A tyrosine on an aromatic-rich loop is the landmark of this site on the lipoprotein-releasing system ATP-binding protein from Flavobacteriaceae.

Target sequence: MIIKASHIDKYFDQPERHQVLHGVSLEIAQGELVSIYGESGSGKSTLLYILSTLDTDFGGKLWIKDQNIKDVSAGDLTNFRNQHIGFVYQFHYLLPEFDVLQNIMLPAMKMGVKTKEQIKEDALLLLQEVGMQDFAKRPSYQLSGGQQQRVAIARALINNPDLIVADEPTGNLDQKNTEMVFDLLKKITEEKGKTVIMATHNSKIYQNSHRAIEMIDGSVRL

Starting minibinder, 64 residues: ETEEESPRLYQYAAEMIVTFAKTRSVEKALRVVEKEERRRGKPKKVILKFFEKLKKFFERVLAQ

That tyrosine, target Tyr93, meets binder Ile17, Phe20 and Ala21 from helix 1, Arg24 from a loop, and Phe57 from helix 3. Binder helix 1 also lies against a target helix bearing Leu106, Met109 and Lys110. All structures and changes in binding described here are computed, not measured. Each variant is compared with the baseline, the best design up to that point.

Problem: Binder Ala13, in helix 1, grazes target Leu95, Phe98 and Leu106. Does p.Ala13Trp weaken or strengthen the predicted association?

Solution: It weakens it. The tryptophan reaches target Tyr93, Leu94, Leu95 and Arg155 and hydrogen-bonds to the Tyr93 backbone, but the binder shifts, and its Tyr10 leaves target Phe98 and Met109. Making room for the ring probably costs more than it returns.

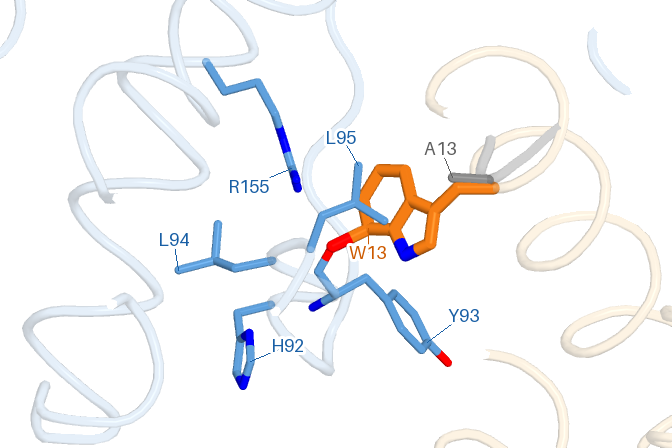
The p.Ala13Trp edit, with the old binder laid onto the new pose, shows the old side chain in gray, the new in orange, and target residues including Tyr93, Leu95 and Arg155 in blue. These views use one predicted model apiece and draw its polar contacts as dashes; the text follows the consensus of the predictions, so the two can differ.

Problem: Binder Val61, in helix 3, rests on target Phe91. Tell me if p.Val61Trp compromises binding.

Solution: Yes, predicted binding suffers. The tryptophan keeps target Phe91 and adds Tyr93, and binder Glu15 gains a salt bridge to target Lys110. These gains leave the decline unexplained.

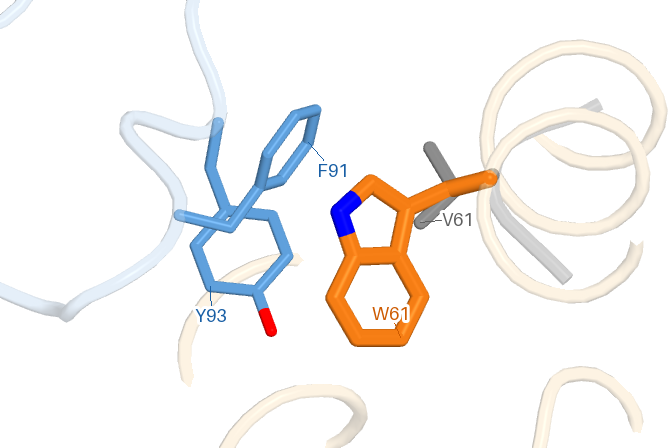
The p.Val61Trp edit beside target Phe91 and Tyr93.

Problem: Binder Tyr10, in helix 1, lies against target Phe98, Leu106 and Met109. How would p.Tyr10Leu change the interaction?

Solution: It would be expected to weaken it greatly. Leucine touches the same residues, which suggests that being hydrophobic is not enough: a broad, flat ring may cover this patch better than a branched chain.

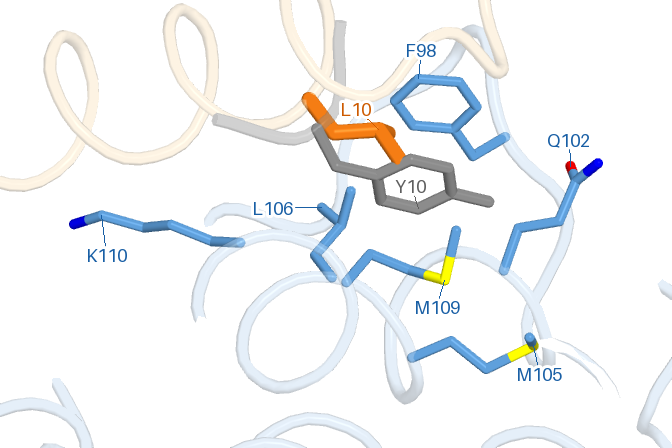
The p.Tyr10Leu edit among target Phe98, Leu106 and Met109.

Problem: Binder Pro7, early in helix 1, just brushes target Met109. Does p.Pro7Thr weaken or strengthen the modelled association?

Solution: It strengthens it greatly, and this variant becomes the baseline. Threonine settles against target Met109. Binder Ser6 and Gln11 gain hydrogen bonds to target Lys116 and the Met109 backbone, respectively, and binder Tyr10 reaches target Lys116. Proline lacks a backbone amide hydrogen and restricts helix geometry, so replacing it may let this whole stretch seat better.

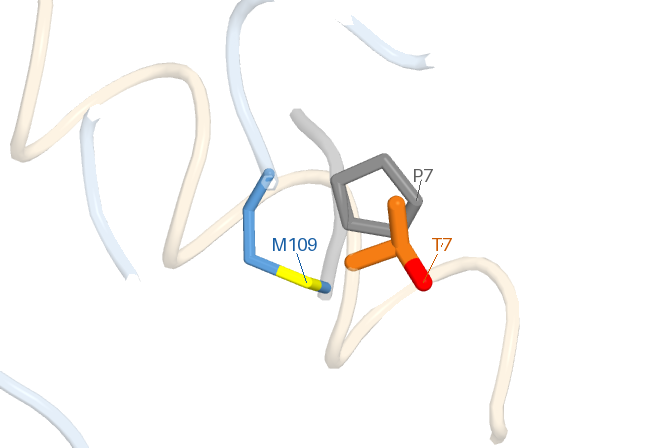
The p.Pro7Thr edit beside target Met109.

Problem: Binder Ala21, late in helix 1, sits against target Tyr89 and Tyr93. Tell me if p.Ala21Leu compromises binding.

Solution: Yes, predicted binding falls sharply. Leucine meets the same tyrosines, while binder Ser6 loses its hydrogen bond to target Lys116. The space by these rings probably suits a methyl group and is crowded by leucine.

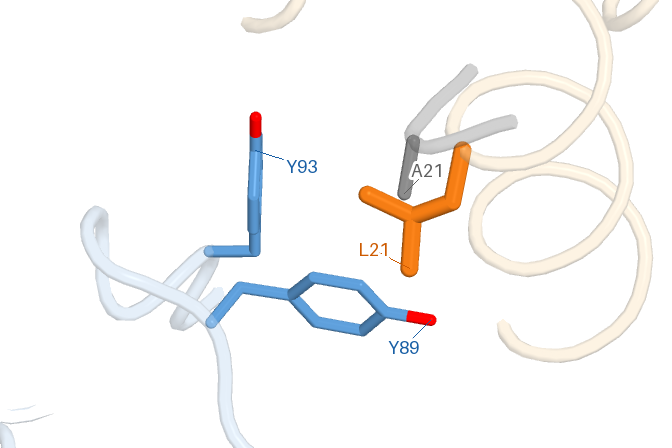
The p.Ala21Leu edit with target Tyr89 and Tyr93.

Problem: Binder Tyr10 now touches target Phe98, Gln102, Leu106, Met109 and Lys116, with a hydrogen bond to Gln102. How would p.Tyr10Thr change the interaction?

Solution: It would weaken the predicted interaction greatly. Threonine retains only target Leu106 and Met109, and the bond from binder Ser6 to target Lys116 disappears. As with leucine, the likely shortfall is the reach and surface of the tyrosine ring.

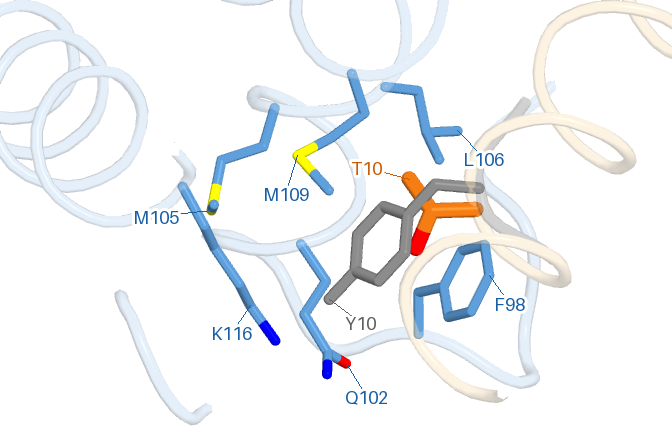
The p.Tyr10Thr edit among target Phe98, Gln102, Leu106, Met109 and Lys116.

Problem: Binder Phe58, in helix 3, leans on target Tyr93. Does p.Phe58Ser weaken or strengthen the computed association?

Solution: It weakens it severely. Serine makes no lasting target contact. Binder Arg24 gains a hydrogen bond to target Tyr49, but binder Ser6 and Tyr10 lose target Lys116, and binder Thr7 loses target Met109. Such distant effects suggest that the phenylalanine also braces the binder's helices.

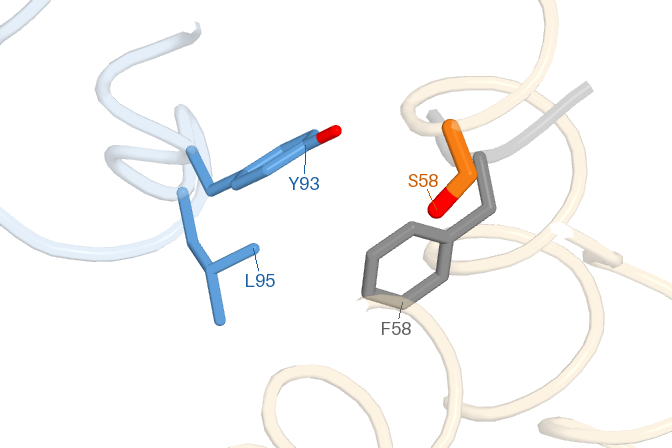
The p.Phe58Ser edit near target Tyr93 and Leu95.

Problem: Binder Lys53, in helix 3, lies along target Glu97. Tell me if p.Lys53Asn compromises binding.

Solution: Yes, the predicted loss is large, although asparagine still touches target Glu97 and even hydrogen-bonds to it. Removing a positive charge beside an acid may matter in this baseline, but the contacts alone do not explain the drop.

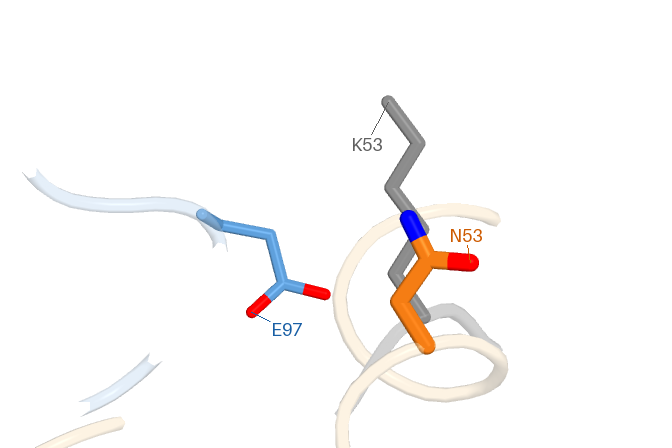
The p.Lys53Asn edit beside target Glu97.

Problem: Binder Leu54, in helix 3, presses against target Leu95. How would p.Leu54His change the interaction?

Solution: It would make the modelled interaction much weaker. Histidine keeps target Leu95 and hydrogen-bonds to Glu97, but binder Phe50 loses that glutamate, and binder Ser6 and Tyr10 lose target Lys116. A polar ring is probably a poorer partner for the target's leucine.

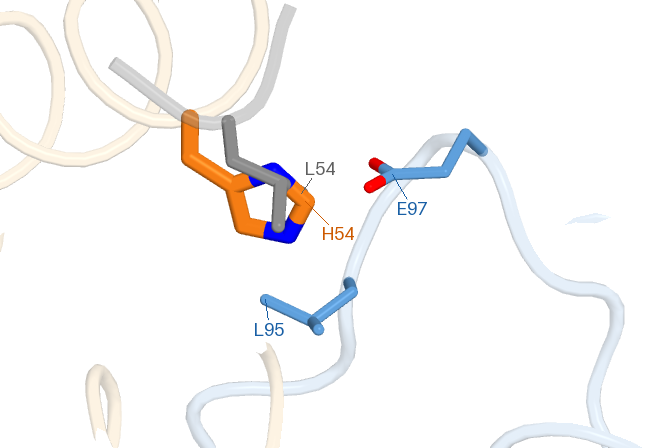
The p.Leu54His edit with target Leu95 and Glu97.

Problem: Binder Glu3, near the start of helix 1, only skims target Lys116. Does p.Glu3Gly weaken or strengthen the predicted association?

Solution: It weakens it. Glycine has no stable contact with the target. The edit may remove a loose attraction to the lysine, and glycine also tends to fray helices.

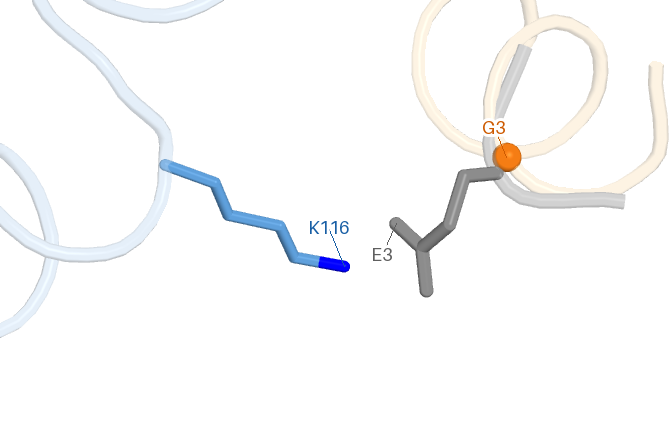
The p.Glu3Gly edit near target Lys116.

Problem: In the current baseline, binder Ala13 rests on target Phe98. Tell me if p.Ala13Arg compromises binding.

Solution: Yes, predicted binding is badly compromised. The binder cannot be placed reliably on the target, so its new contacts are unknown. Together with the tryptophan variant, this suggests that the position has little room for a large side chain.

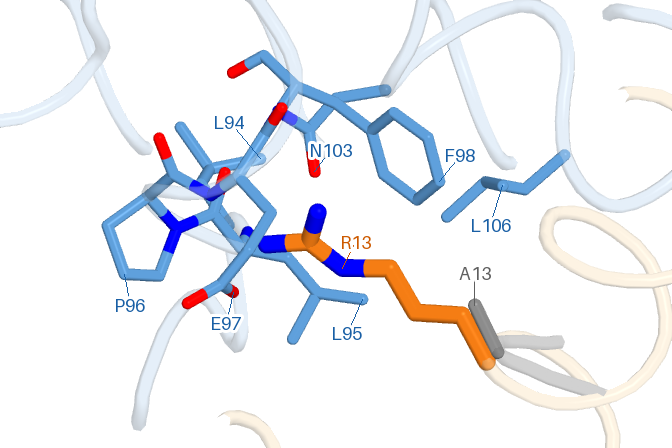
The p.Ala13Arg variant laid onto the earlier design's pose, near target Leu95, Glu97, Phe98 and Leu106.

Problem: Binder Phe50, in helix 3, covers target Glu97 and Phe98. How would p.Phe50Ile change the interaction?

Solution: It would be expected to weaken it markedly. Isoleucine keeps no steady hold on the target, and binder Tyr10 loses target Phe98 too. The phenylalanine seems to complete an aromatic cluster that the shorter side chain cannot sustain.

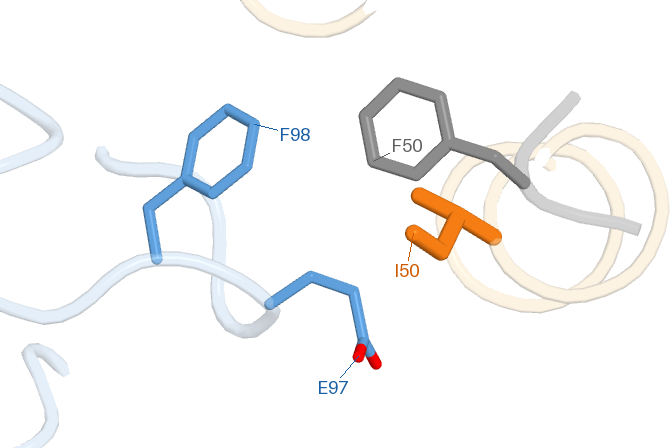
The p.Phe50Ile edit with target Glu97 and Phe98.

Problem: Binder Glu3 sits at the rim of the interface, in glancing contact with target Lys116. Does p.Glu3Leu weaken or strengthen the computed association?

Solution: It weakens it greatly. Leucine grazes the same lysine, and binder Gln11 loses its hydrogen bond to the target Met109 backbone. Leucine and glycine both remove a negative charge, so that charge may contribute more than the faint contact implies.

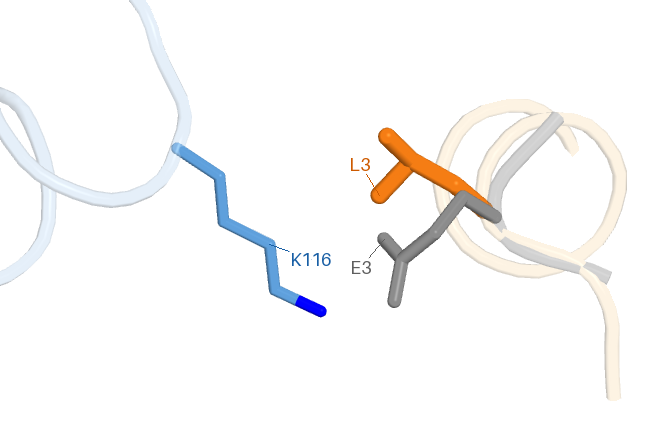
The p.Glu3Leu edit near target Lys116.

Problem: Binder Ala14, midway along helix 1, touches target Leu106 and Lys110. Tell me if p.Ala14Leu compromises binding.

Solution: Yes, predicted binding is weaker. Leucine keeps target Lys110 but trades Leu106 for Pro107, and binder Tyr10 loses target Lys116. Its branched shape may fit awkwardly against the target helix.

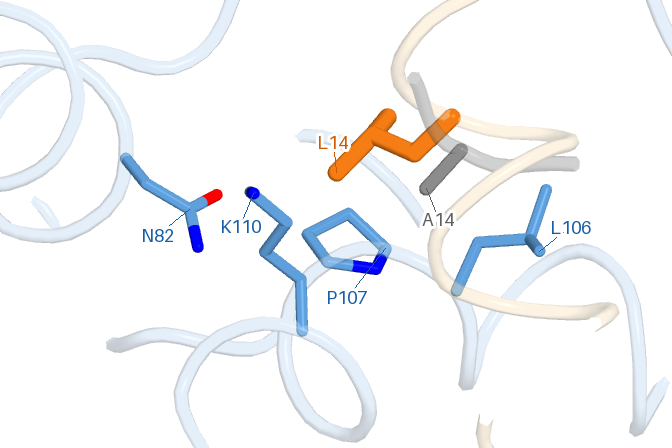
The p.Ala14Leu edit among target Asn82, Leu106, Pro107 and Lys110.

Problem: Take binder Ala14 again, against target Leu106 and Lys110. How would p.Ala14Trp change the interaction?

Solution: It would strengthen the predicted interaction, and the edit joins p.Pro7Thr in the baseline. Tryptophan keeps target Leu106 and Lys110 while adding Pro107 and Arg155, and binder Gln11 also meets target Lys110. Given the leucine result, shape probably matters more than bulk: a flat indole can lie against proline and the long side chains of lysine and arginine.

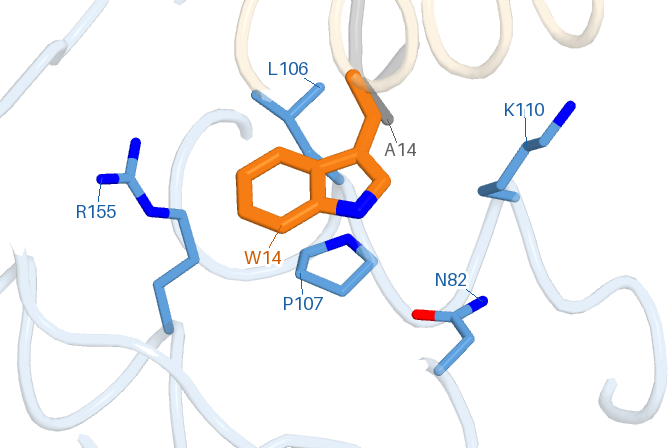
The p.Ala14Trp edit among target Leu106, Pro107, Lys110 and Arg155.

Problem: With Trp14 in the binder, its Lys53 still lies along target Glu97. Does p.Lys53Asn weaken or strengthen the modelled association now?

Solution: It does neither to any clear degree, and the baseline keeps lysine. Asparagine touches target Glu97, this time without a hydrogen bond. The same edit is costly on the earlier baseline, so its effect appears to depend on context; perhaps binder Trp14 makes this edge less important.

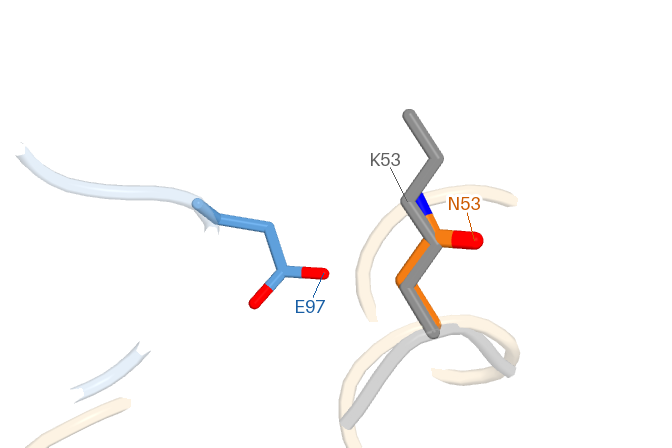
The p.Lys53Asn edit next to target Glu97.

Problem: Binder Ile17, in helix 1, nestles against target Tyr93 and Leu95. Tell me if p.Ile17Trp compromises binding.

Solution: Yes, computed binding declines. Tryptophan keeps target Tyr93 but exchanges Leu95 for Tyr89. Binder Phe20 and Arg24 lose target Tyr93, the binder Ala21 backbone loses a hydrogen bond to target Tyr49, and binder Lys22 nears the like-charged target Arg81. This disruption probably outweighs gains such as a salt bridge from binder Glu3 to target Lys116.

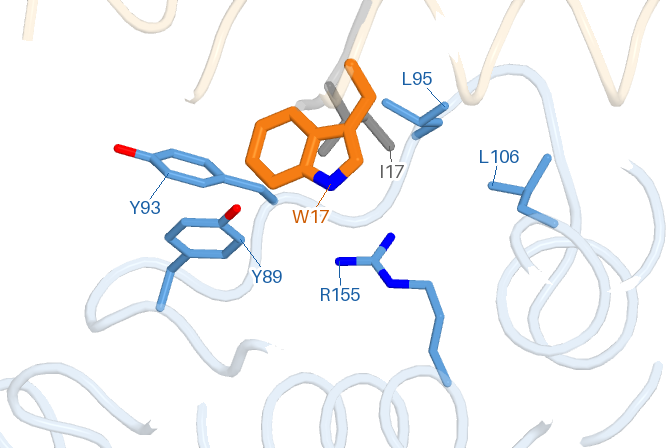
The p.Ile17Trp edit among target Tyr89, Tyr93 and Leu95.

The best design of the series is p.Pro7Thr/p.Ala14Trp. It is predicted to bind far better than the start, and its interface is modelled with confidence.

Final sequence: ETEEESTRLYQYAWEMIVTFAKTRSVEKALRVVEKEERRRGKPKKVILKFFEKLKKFFERVLAQ

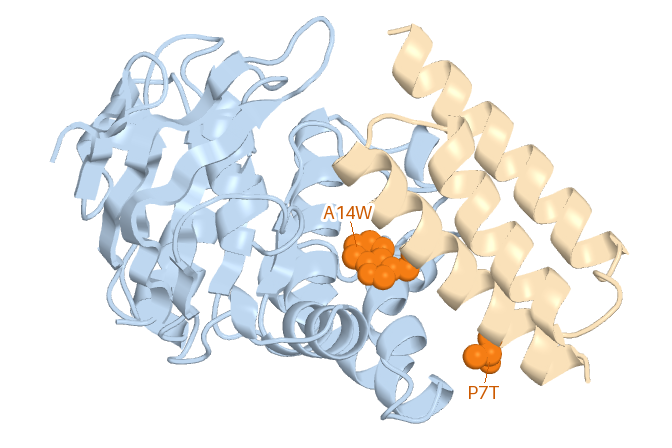
The whole final complex, with the target in pale blue, the binder in pale orange and the p.Pro7Thr/p.Ala14Trp side chains as orange spheres.

The predictions favor a binder that covers both the target's Tyr93 loop and its neighboring helical surface. On the loop, they favor hydrophobic side chains of matching size: aliphatic ones at binder Ile17, Leu54 and Val61, and aromatic ones at Phe50 and Phe58. Binder Phe20, Arg24 and Phe57 also engage target Tyr93, though no variant tests them.

Toward the target's helical surface, the predictions favor broad rings at binder Tyr10 and Trp14, threonine over proline at position 7, and glutamate at position 3 near target Lys116. Lysine is the safer choice at binder position 53, although its value depends on the rest of the design.

They disfavor large side chains at binder Ala13 and Ala21, tryptophan at positions 17 and 61, leucine at 14, polar replacements at 54 and 58, and loss of the rings at 10 and 50. On this target, a larger side chain is most likely to improve predicted binding when it reaches new surface while leaving existing contacts in place.